# Shaping a minibinder against an actinomycete polyketide cyclase family protein

The target is an Actinomycetes protein, or possibly one domain of it, from the polyketide cyclase / dehydrase and lipid transport family.

Target sequence: MTRWYPLAATDDDFLQTARFRIVHVVNVSTDTGHVWSVLTAHDALVSWARLITASEWTSSRPFGVGTTRTVTLGHGAAALRERFYRWDEGRRMTFTAESASRPGFRRFAEDISLEPTPDGTRLTWTFAVDSAPGFAPILALSLPLLRRVTRGWANALAATALDEPKGTAR

The starting design, an 86-residue minibinder: QDDEDVEIDIEDLEDALKQLIEELDEDDDDDDDDDNNPDHNAFKKFLRALLFFLKNNNDNDGDDDFEEFIMMLMFLFLEALAAAAQ

Predicted structure:
């Protein structure tokens, strides 16, 4: 049985001021609609993000503010229950992780922003996290590896969006 | 039987980490090419830090939550390393 540990609420101030913050910017040679369709697919994350071994939208469509998702990493090593507090269709989504399957996290939020450009889409993916004070040193030491893993996710999203033309694949 | 709450013996984990670090140290004497793990030293430093934290926690009548957090990170990064080697 999975034990769930509640996390504290977040807002946009946390996205900017979190003790541990990772930001990736990737330019994608396709429109924001294709990128958005990959992000909102039934198999989003699990089909292209390494380490993510399950991802389940736990809300019915249409998605919006209040939409929930459960993401499992490492075959159950960690899981997060996420709730979106911003949903600007085709442009931006932001969630707070409401609970985690492991102790030690205090706040965790992600923001994905899509900006149309003349050559496609500017994708910005922000990860914001903090922990109880005793856990902070190990999280700080983990940051370079976390940055590498999450950069891989941003690159995989971009690659997947190029392979999934809008209106031809689900 | 679910695998979501895997119970791992801390001594077995410490032994596995020490063995992994020794295997990585043996690779340090390989050729001078950069085609294999450019972050190899950073990964070894991270594993040594994890061992330090596990040992310190164990020696001080450890906090089970801290142990669980460390084991989560260790498992995730071992999985990430295995994926990168492909």
């Amino acid at each position: 049985m999975t034990r769930w540990y509640p996390l504290a609420a977040t807002d946009d101030d946390f996205l900017q001021t979190a003790r541990f913050r990772i930001v990736h910017v990737v330019n994608v040679s396709t429109d924001t609609g294709h990128v958005w369709s990959v992000l909102t697919a039934h198999d989003a994350l699990v089909s292209w993000a390494r380490l993510i071994t399950a991802s389940e939208w736990t809300s019915s469509r249409p998605f919006g503010v209040g939409t929930t998702r459960t993401v499992t990493l490492g075959h159950g090593a960690a899981a997060l229950r996420e709730r979106f507090y911003r949903w600007d269709e085709g442009r931006r989504m932001t969630f707070t992780a409401e609970s985690a399957s492991r102790p030690g996290f205090r706040r965790f939020a992600e923001d994905i922003s899509l900006e149309p450009t003349p050559d496609g889409t500017r994708l910005t993916w922000t990860f914001a996290v903090d922990s109880a004070p005793g856990f902070a040193p190990i999280l700080a030491l983990s940051l370079p590896l976390l940055r590498r893993v999450t950069r891989g996710w941003a690159n995989a999203l971009a690659a997947t969006a190029l392979d999934e033309p809008k209106g031809t694949a689900r | 039987q679910d695998d979501e709450d895997v119970e791992i013996d801390i001594e077995d984990l410490e032994d596995a980490l020490k063995q992994l670090i020794e295997e990585l140290d043996e690779d340090d004497d390989d050729d001078d090419d950069d085609d294999n793990n450019p972050d190899h030293n950073a990964f070894k430093k991270f594993l040594r830090a994890l061992l330090f934290f596990l040992k310190n926690n164990n020696d001080n009548d450890g906090d089970d939550d801290f142990e669980e957090f460390i084991m989560m990170l260790m498992f995730l990064f071992l999985e990430a390393l295995a994926a990168a080697a492909q």

The target's site is largely hydrophobic. A helical stretch presents Phe135, Ile138, Leu141 and Leu145, while strands and loops add Leu51, Leu73, Ala77 and Phe105. Arg50, Arg102 and Arg148 supply positive charge. The binder meets this surface with its second and third helices.

Every structure and binding effect described here is a computational prediction, not a measurement. Each step applies a few swaps to the incumbent, the best design so far.

## Step 1: Positions 39, 65 and 69

The binder takes glutamate in place of Asp39, threonine in place of Asp65 and isoleucine in place of Phe69. Asp39 forms a salt bridge with target Arg148, Asp65 rests against target Pro103, and Phe69 nestles among target Gly104, Phe105, Phe135 and Ile138.

When these swaps are introduced, predicted binding declines sharply, and the starting design stays. The variant cannot be placed reliably on the target. Losing the well-surrounded aromatic ring is a plausible cause, though the swaps cannot be separated.

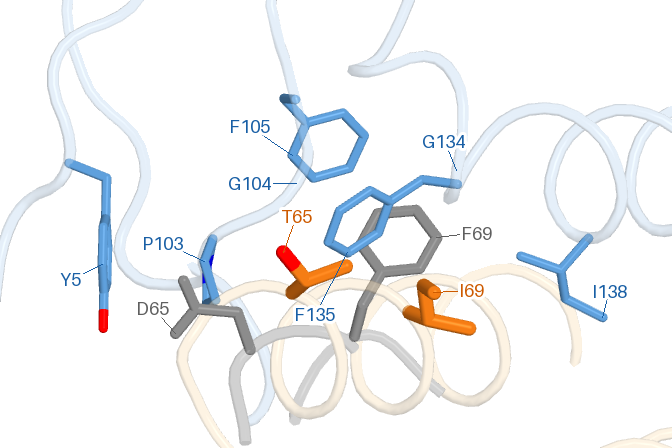
Isoleucine in place of binder Phe69 and threonine in place of Asp65, overlaid on the earlier pose, with old side chains gray, new ones orange and target residues, including Pro103, Phe105 and Phe135, blue. The close-ups each come from a single predicted structure, whose polar contacts are dashed; a bond that most other predictions lack is treated as absent in the text.

## Step 2: Positions 46 and 80

Valine goes in place of binder Phe46, which touches target Leu141, Ser142 and Leu145, and tyrosine in place of binder Ala80, which touches target Leu51.

Carrying both, the binder is predicted to bind better, and it becomes the incumbent. Tyr80 reaches target Arg50, Leu51, Arg148 and Val149, probably covering surface that alanine is too short to reach. Val46 keeps target Leu141 and Leu145, while binder Ala49 and Leu50 also settle against Leu141, and binder Phe43 meets target Arg148. The smaller valine may let the second helix sit closer, so either swap could be responsible.

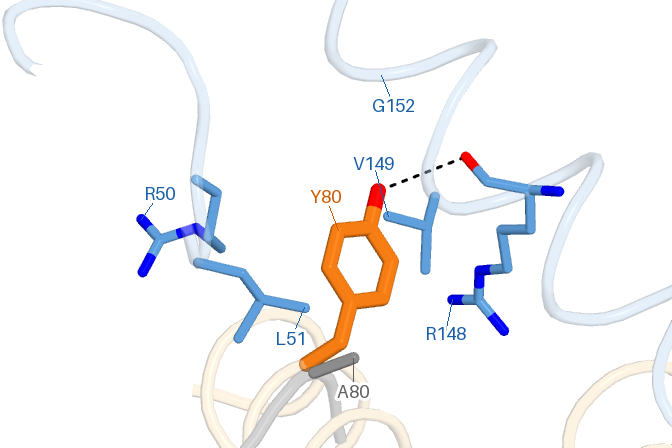
Tyrosine in place of binder Ala80, with target Arg50, Leu51, Arg148 and Val149.

## Step 3: Positions 2 and 39

The binder receives tyrosine in place of Asp2, in a loop, and isoleucine in place of Asp39, on the second helix. In this incumbent, neither aspartate holds a steady target contact.

Swapping these in is expected to leave a far weaker binder, so they are dropped. No dependable bound arrangement emerges. Lost contacts do not explain this, although removing negative charge might lessen attraction to the site's arginines.

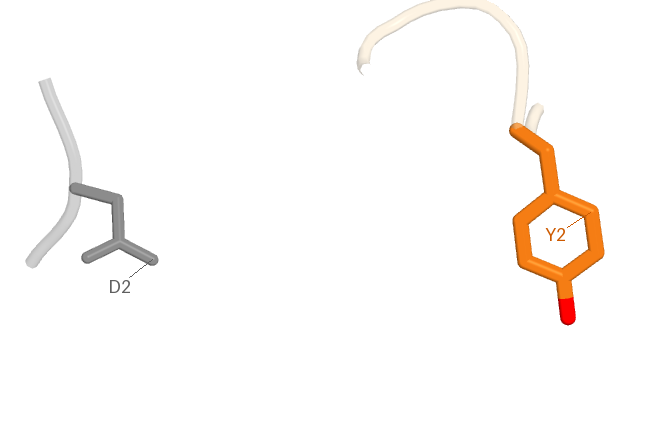
Tyrosine in place of binder Asp2, overlaid on the earlier pose, with no target residue near enough to draw.

## Step 4: Positions 22 and 73

Arginine goes in place of binder Glu22, a first-helix residue with no lasting target contact, and histidine in place of binder Leu73, which only grazes target Ile138 and Ser142.

When the pair enters the incumbent, modelled binding falls steeply, and the variant is set aside. Its position on the target is uncertain, and the sparse original contacts do not reveal which swap matters.

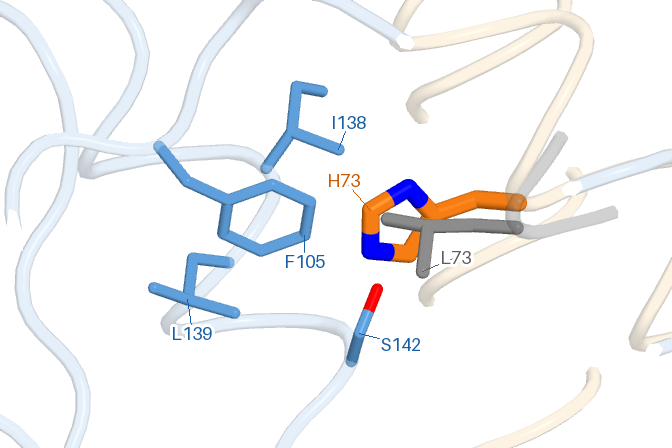
Histidine in place of binder Leu73, with target Phe105, Ile138, Leu139 and Ser142.

## Step 5: Positions 2 and 52

The binder again takes tyrosine in place of Asp2, now with alanine in place of Phe52. Neither original residue steadily touches the target.

With these swaps, the design is predicted to bind far worse than the incumbent, which stays. No convincing complex forms. Phe52 might support the binder's own fold, but the tyrosine, shared with step 3, is also a suspect.

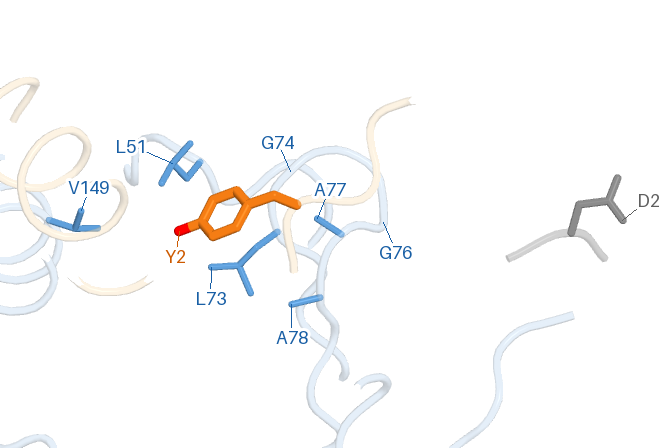
Tyrosine in place of binder Asp2, overlaid on the earlier pose, with target Leu51, Leu73, Ala77 and Val149.

## Step 6: Positions 43 and 70

Leucine goes in place of binder Phe43, which lies against target Leu145 and Arg148, and valine in place of binder Ile70, which meets target Ile138.

These swaps leave a much weaker binder in the prediction and are discarded. The variant finds no clear seat on the target. Both side chains shrink while staying hydrophobic, suggesting that size and shape matter at one or both positions.

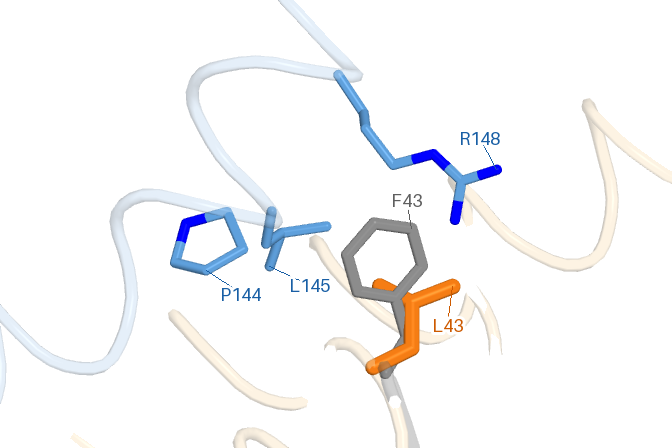
Leucine in place of binder Phe43, with target Pro144, Leu145 and Arg148.

## Step 7: Positions 68 and 80

The binder takes arginine in place of Glu68 and glutamine in place of Tyr80. Glu68 forms a salt bridge with target Arg102 and touches Pro103, while Tyr80 covers target Arg50, Leu51, Arg148 and Val149.

When both are introduced, computed binding declines greatly, so the incumbent stands. The bound geometry is unresolved. Charge repulsion with target Arg102 and the loss of a broad ring are both reasonable explanations.

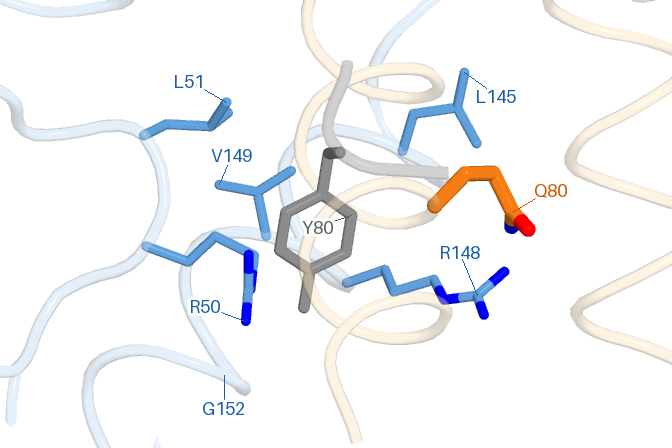
Glutamine in place of binder Tyr80, overlaid on the earlier pose, with target Arg50, Leu51, Arg148 and Val149.

## Step 8: Positions 47 and 81

Isoleucine goes in place of binder Leu47 and valine in place of binder Leu81. Neither leucine has a consistent target partner.

Carrying these, the binder is expected to bind worse than the incumbent, and the pair is dropped. The new residues also lack steady contacts, but binder Leu50 loses target Leu141, and binder Phe69 loses target Leu139. Side chains that branch near the backbone suit helices less well than leucine, so one or both may shift the packing indirectly.

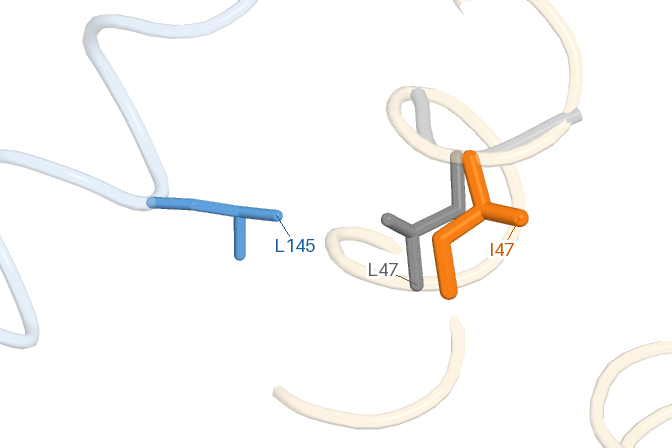
Isoleucine in place of binder Leu47, with target Leu145.

## Step 9: Positions 43, 69 and 77

The binder receives tyrosine in place of Phe43 and isoleucine in place of both Phe69 and Phe77. Phe43 touches target Leu145 and Arg148, Phe69 the target patch around Phe105 and Phe135, and Phe77 target Ser142, Leu145 and Leu146.

Swapping in all three is predicted to leave a far weaker binder, and none is kept. No trustworthy placement results. Isoleucine probably cannot fill the space of a flat ring, though no single swap is isolated.

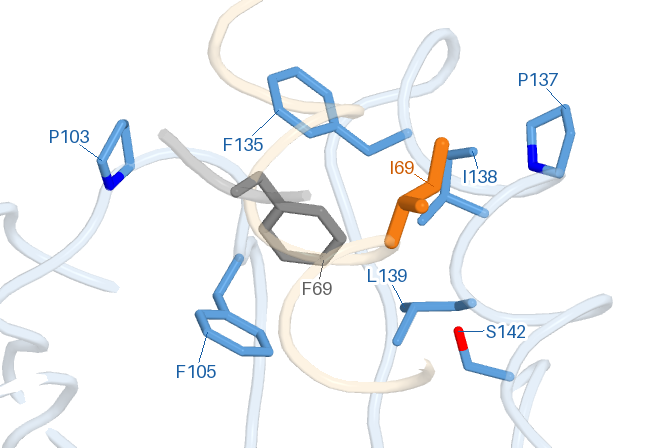
Isoleucine in place of binder Phe69, overlaid on the earlier pose, with target Phe105, Phe135, Ile138 and Leu139.

## Step 10: Positions 66 and 76

Tyrosine goes in place of binder Phe66, which contacts target Phe135 and Ile138, and alanine in place of binder Leu76, which contacts target Leu73 and Ala77.

When these enter the incumbent, predicted binding drops heavily, and they go no further. The complex is too uncertain to read. A hydroxyl in greasy surroundings could be costly, as could a gap left by alanine.

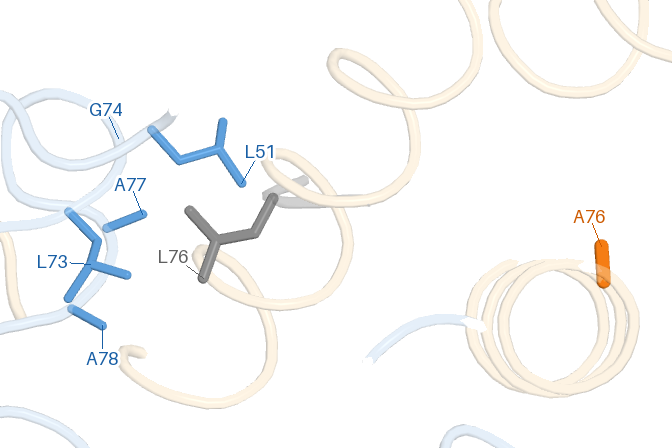
Alanine in place of binder Leu76, overlaid on the earlier pose, with target Leu51, Leu73 and Ala77.

## Step 11: Positions 35 and 82

The binder takes threonine in place of Asp35, in a loop, and arginine in place of Ala82, on the third helix. Neither original residue steadily engages the target.

Carrying these swaps, the design binds better in the model and becomes the incumbent. Neither new residue engages the target either, so contacts do not explain the gain. Reduced repulsion within this very acidic binder is one possibility.

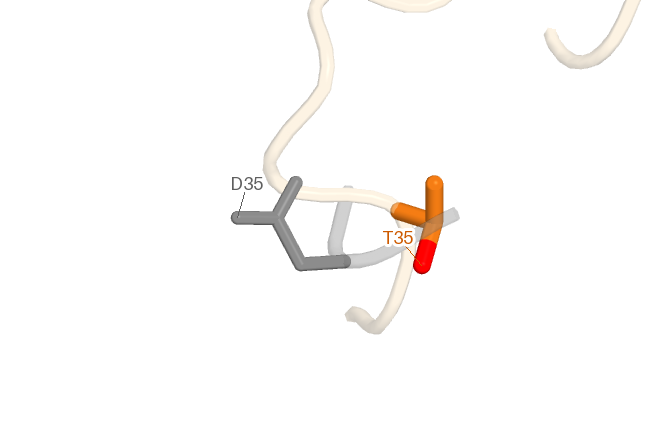
Threonine in place of binder Asp35, with no target residue close enough to show.

## Step 12: Positions 42, 73 and 81

The binder receives threonine in place of Ala42, histidine in place of Leu73 and valine in place of Leu81. Ala42 brushes target Leu145, binder Leu73 lightly meets target Ile138 and Ser142, and Leu81 has no steady target partner.

Swapping these in is expected to leave a stronger binder, which takes over as incumbent. Thr42 now rests on target Leu145 and His73 on target Ile138. Binder Asp65 gains target Phe135, while binder Phe43 loses target Arg148. Firmer packing at previously marginal positions may account for the gain. His73 and Val81 appear in the losing variants of steps 4 and 8, so either their companions cause those losses or their effects depend on context.

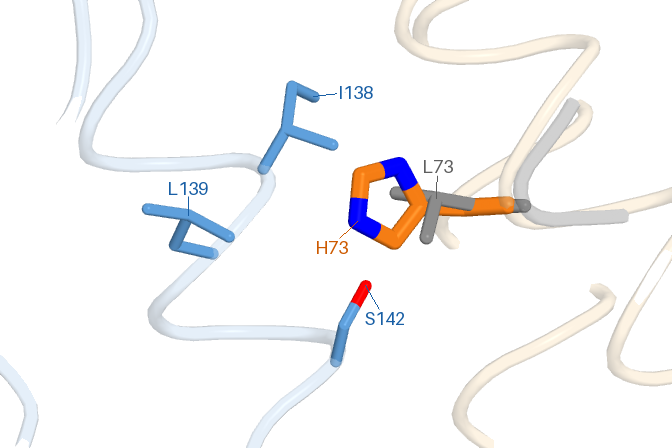
Histidine in place of binder Leu73, with target Ile138, Leu139 and Ser142.

## Step 13: Positions 6 and 50

Asparagine goes in place of binder Val6, a loop residue without a regular target contact, and phenylalanine in place of binder Leu50, which leans on target Ile138.

When they are introduced, computed binding declines severely, and the incumbent remains. The variant has no well-defined bound position. The ring may crowd a spot that fits leucine, though the loop swap could contribute.

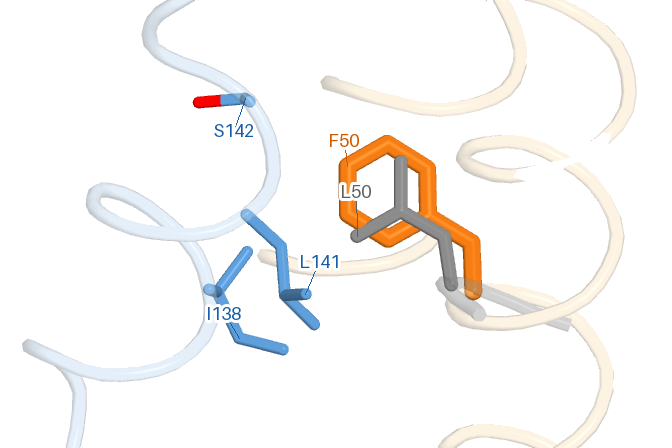
Phenylalanine in place of binder Leu50, with target Ile138, Leu141 and Ser142.

## Step 14: Positions 39, 50 and 69

The binder takes isoleucine in place of Asp39, phenylalanine in place of Leu50 and glycine in place of Phe69. In this incumbent Asp39 pairs with target Arg148, Leu50 touches target Ile138, and Phe69 sits among target Gly104, Phe105, Phe135, Ile138 and Leu139.

Carrying all three, the binder is predicted to bind far worse, and the incumbent holds. New contacts cannot be assigned reliably. Glycine removes the ring and tends to loosen helices, making it a likely contributor.

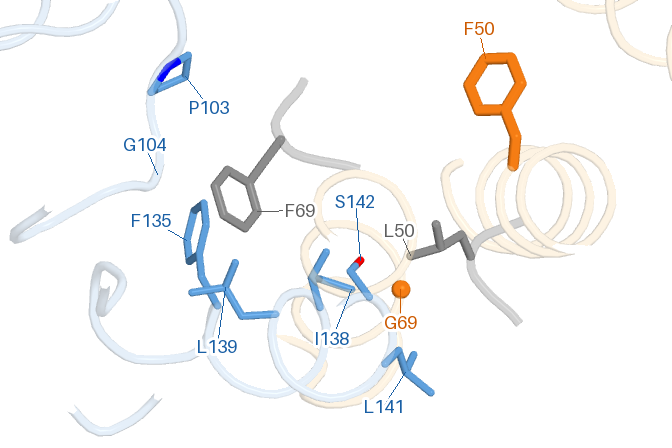
Glycine in place of binder Phe69 and phenylalanine in place of Leu50, overlaid on the earlier pose, with target Phe135, Ile138, Leu139 and Leu141.

## Step 15: Positions 16, 39 and 77

The binder receives lysine in place of Ala16, isoleucine in place of Asp39 and leucine in place of Phe77. Ala16, on the first helix, lacks a steady target contact. Asp39 bridges to target Arg148, and Phe77 spans target Ser142, Leu145 and Leu146.

Swapping these in leaves a weaker binder by prediction, so they are not kept. Ile39 touches target Arg148 but cannot pair with its charge, and Leu77 retains only target Leu145. These losses probably outweigh a new contact between binder Leu76 and target Leu51.

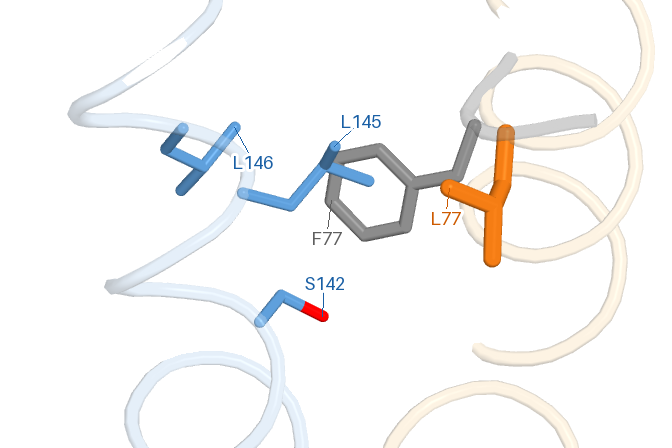
Leucine in place of binder Phe77, with target Ser142, Leu145 and Leu146.

## The resulting design

The best design comes from step 12 and is predicted to bind far better than the start, with a confidently modelled interface. It carries Val46 and Tyr80 from step 2, Thr35 and Arg82 from step 11, and Thr42, His73 and Val81 from step 12.

Final sequence: QDDEDVEIDIEDLEDALKQLIEELDEDDDDDDDDTNNPDHNTFKKVLRALLFFLKNNNDNDGDDDFEEFIMMHMFLFLEYVRAAAQ

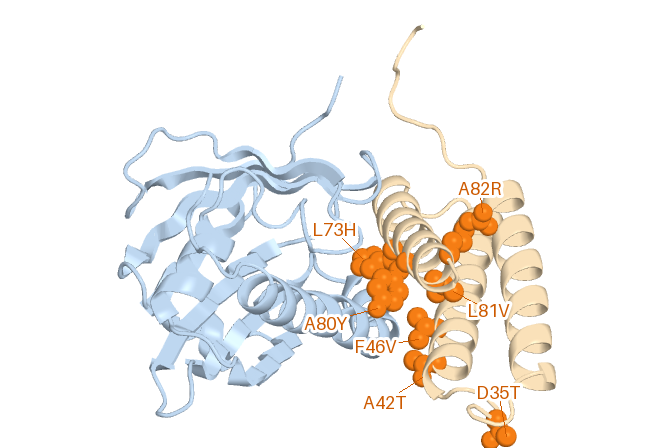
The whole final complex, with the target pale blue, the binder pale orange and side chains that differ from the start as orange spheres.

## What this target wants

The predictions favor a broad hydrophobic face on the binder's third helix: Phe66 and Phe69 against target Phe135 and Ile138, Met72 and Leu76 against the target's strands, and Phe77 against target Leu145 and Leu146. Binder Tyr80 extends that face and, in the final model, hydrogen-bonds to target Arg50. On the second helix they favor modest side chains, Thr42, Val46 and Leu50, alongside the rings of Phe43 and Phe53. Acidic residues at binder positions 39 and 68 complement target Arg148 and Arg102.

Because the swaps come in groups, each preference is an inference. The predictions disfavor combinations that remove the rings at binder positions 43, 69, 77 or 80, shrink Leu76, enlarge Leu50, or strip the negative charge from Asp39 or Glu68. They also shift with swaps that make no steady target contact, so avoid treating the rest of the binder as free to change.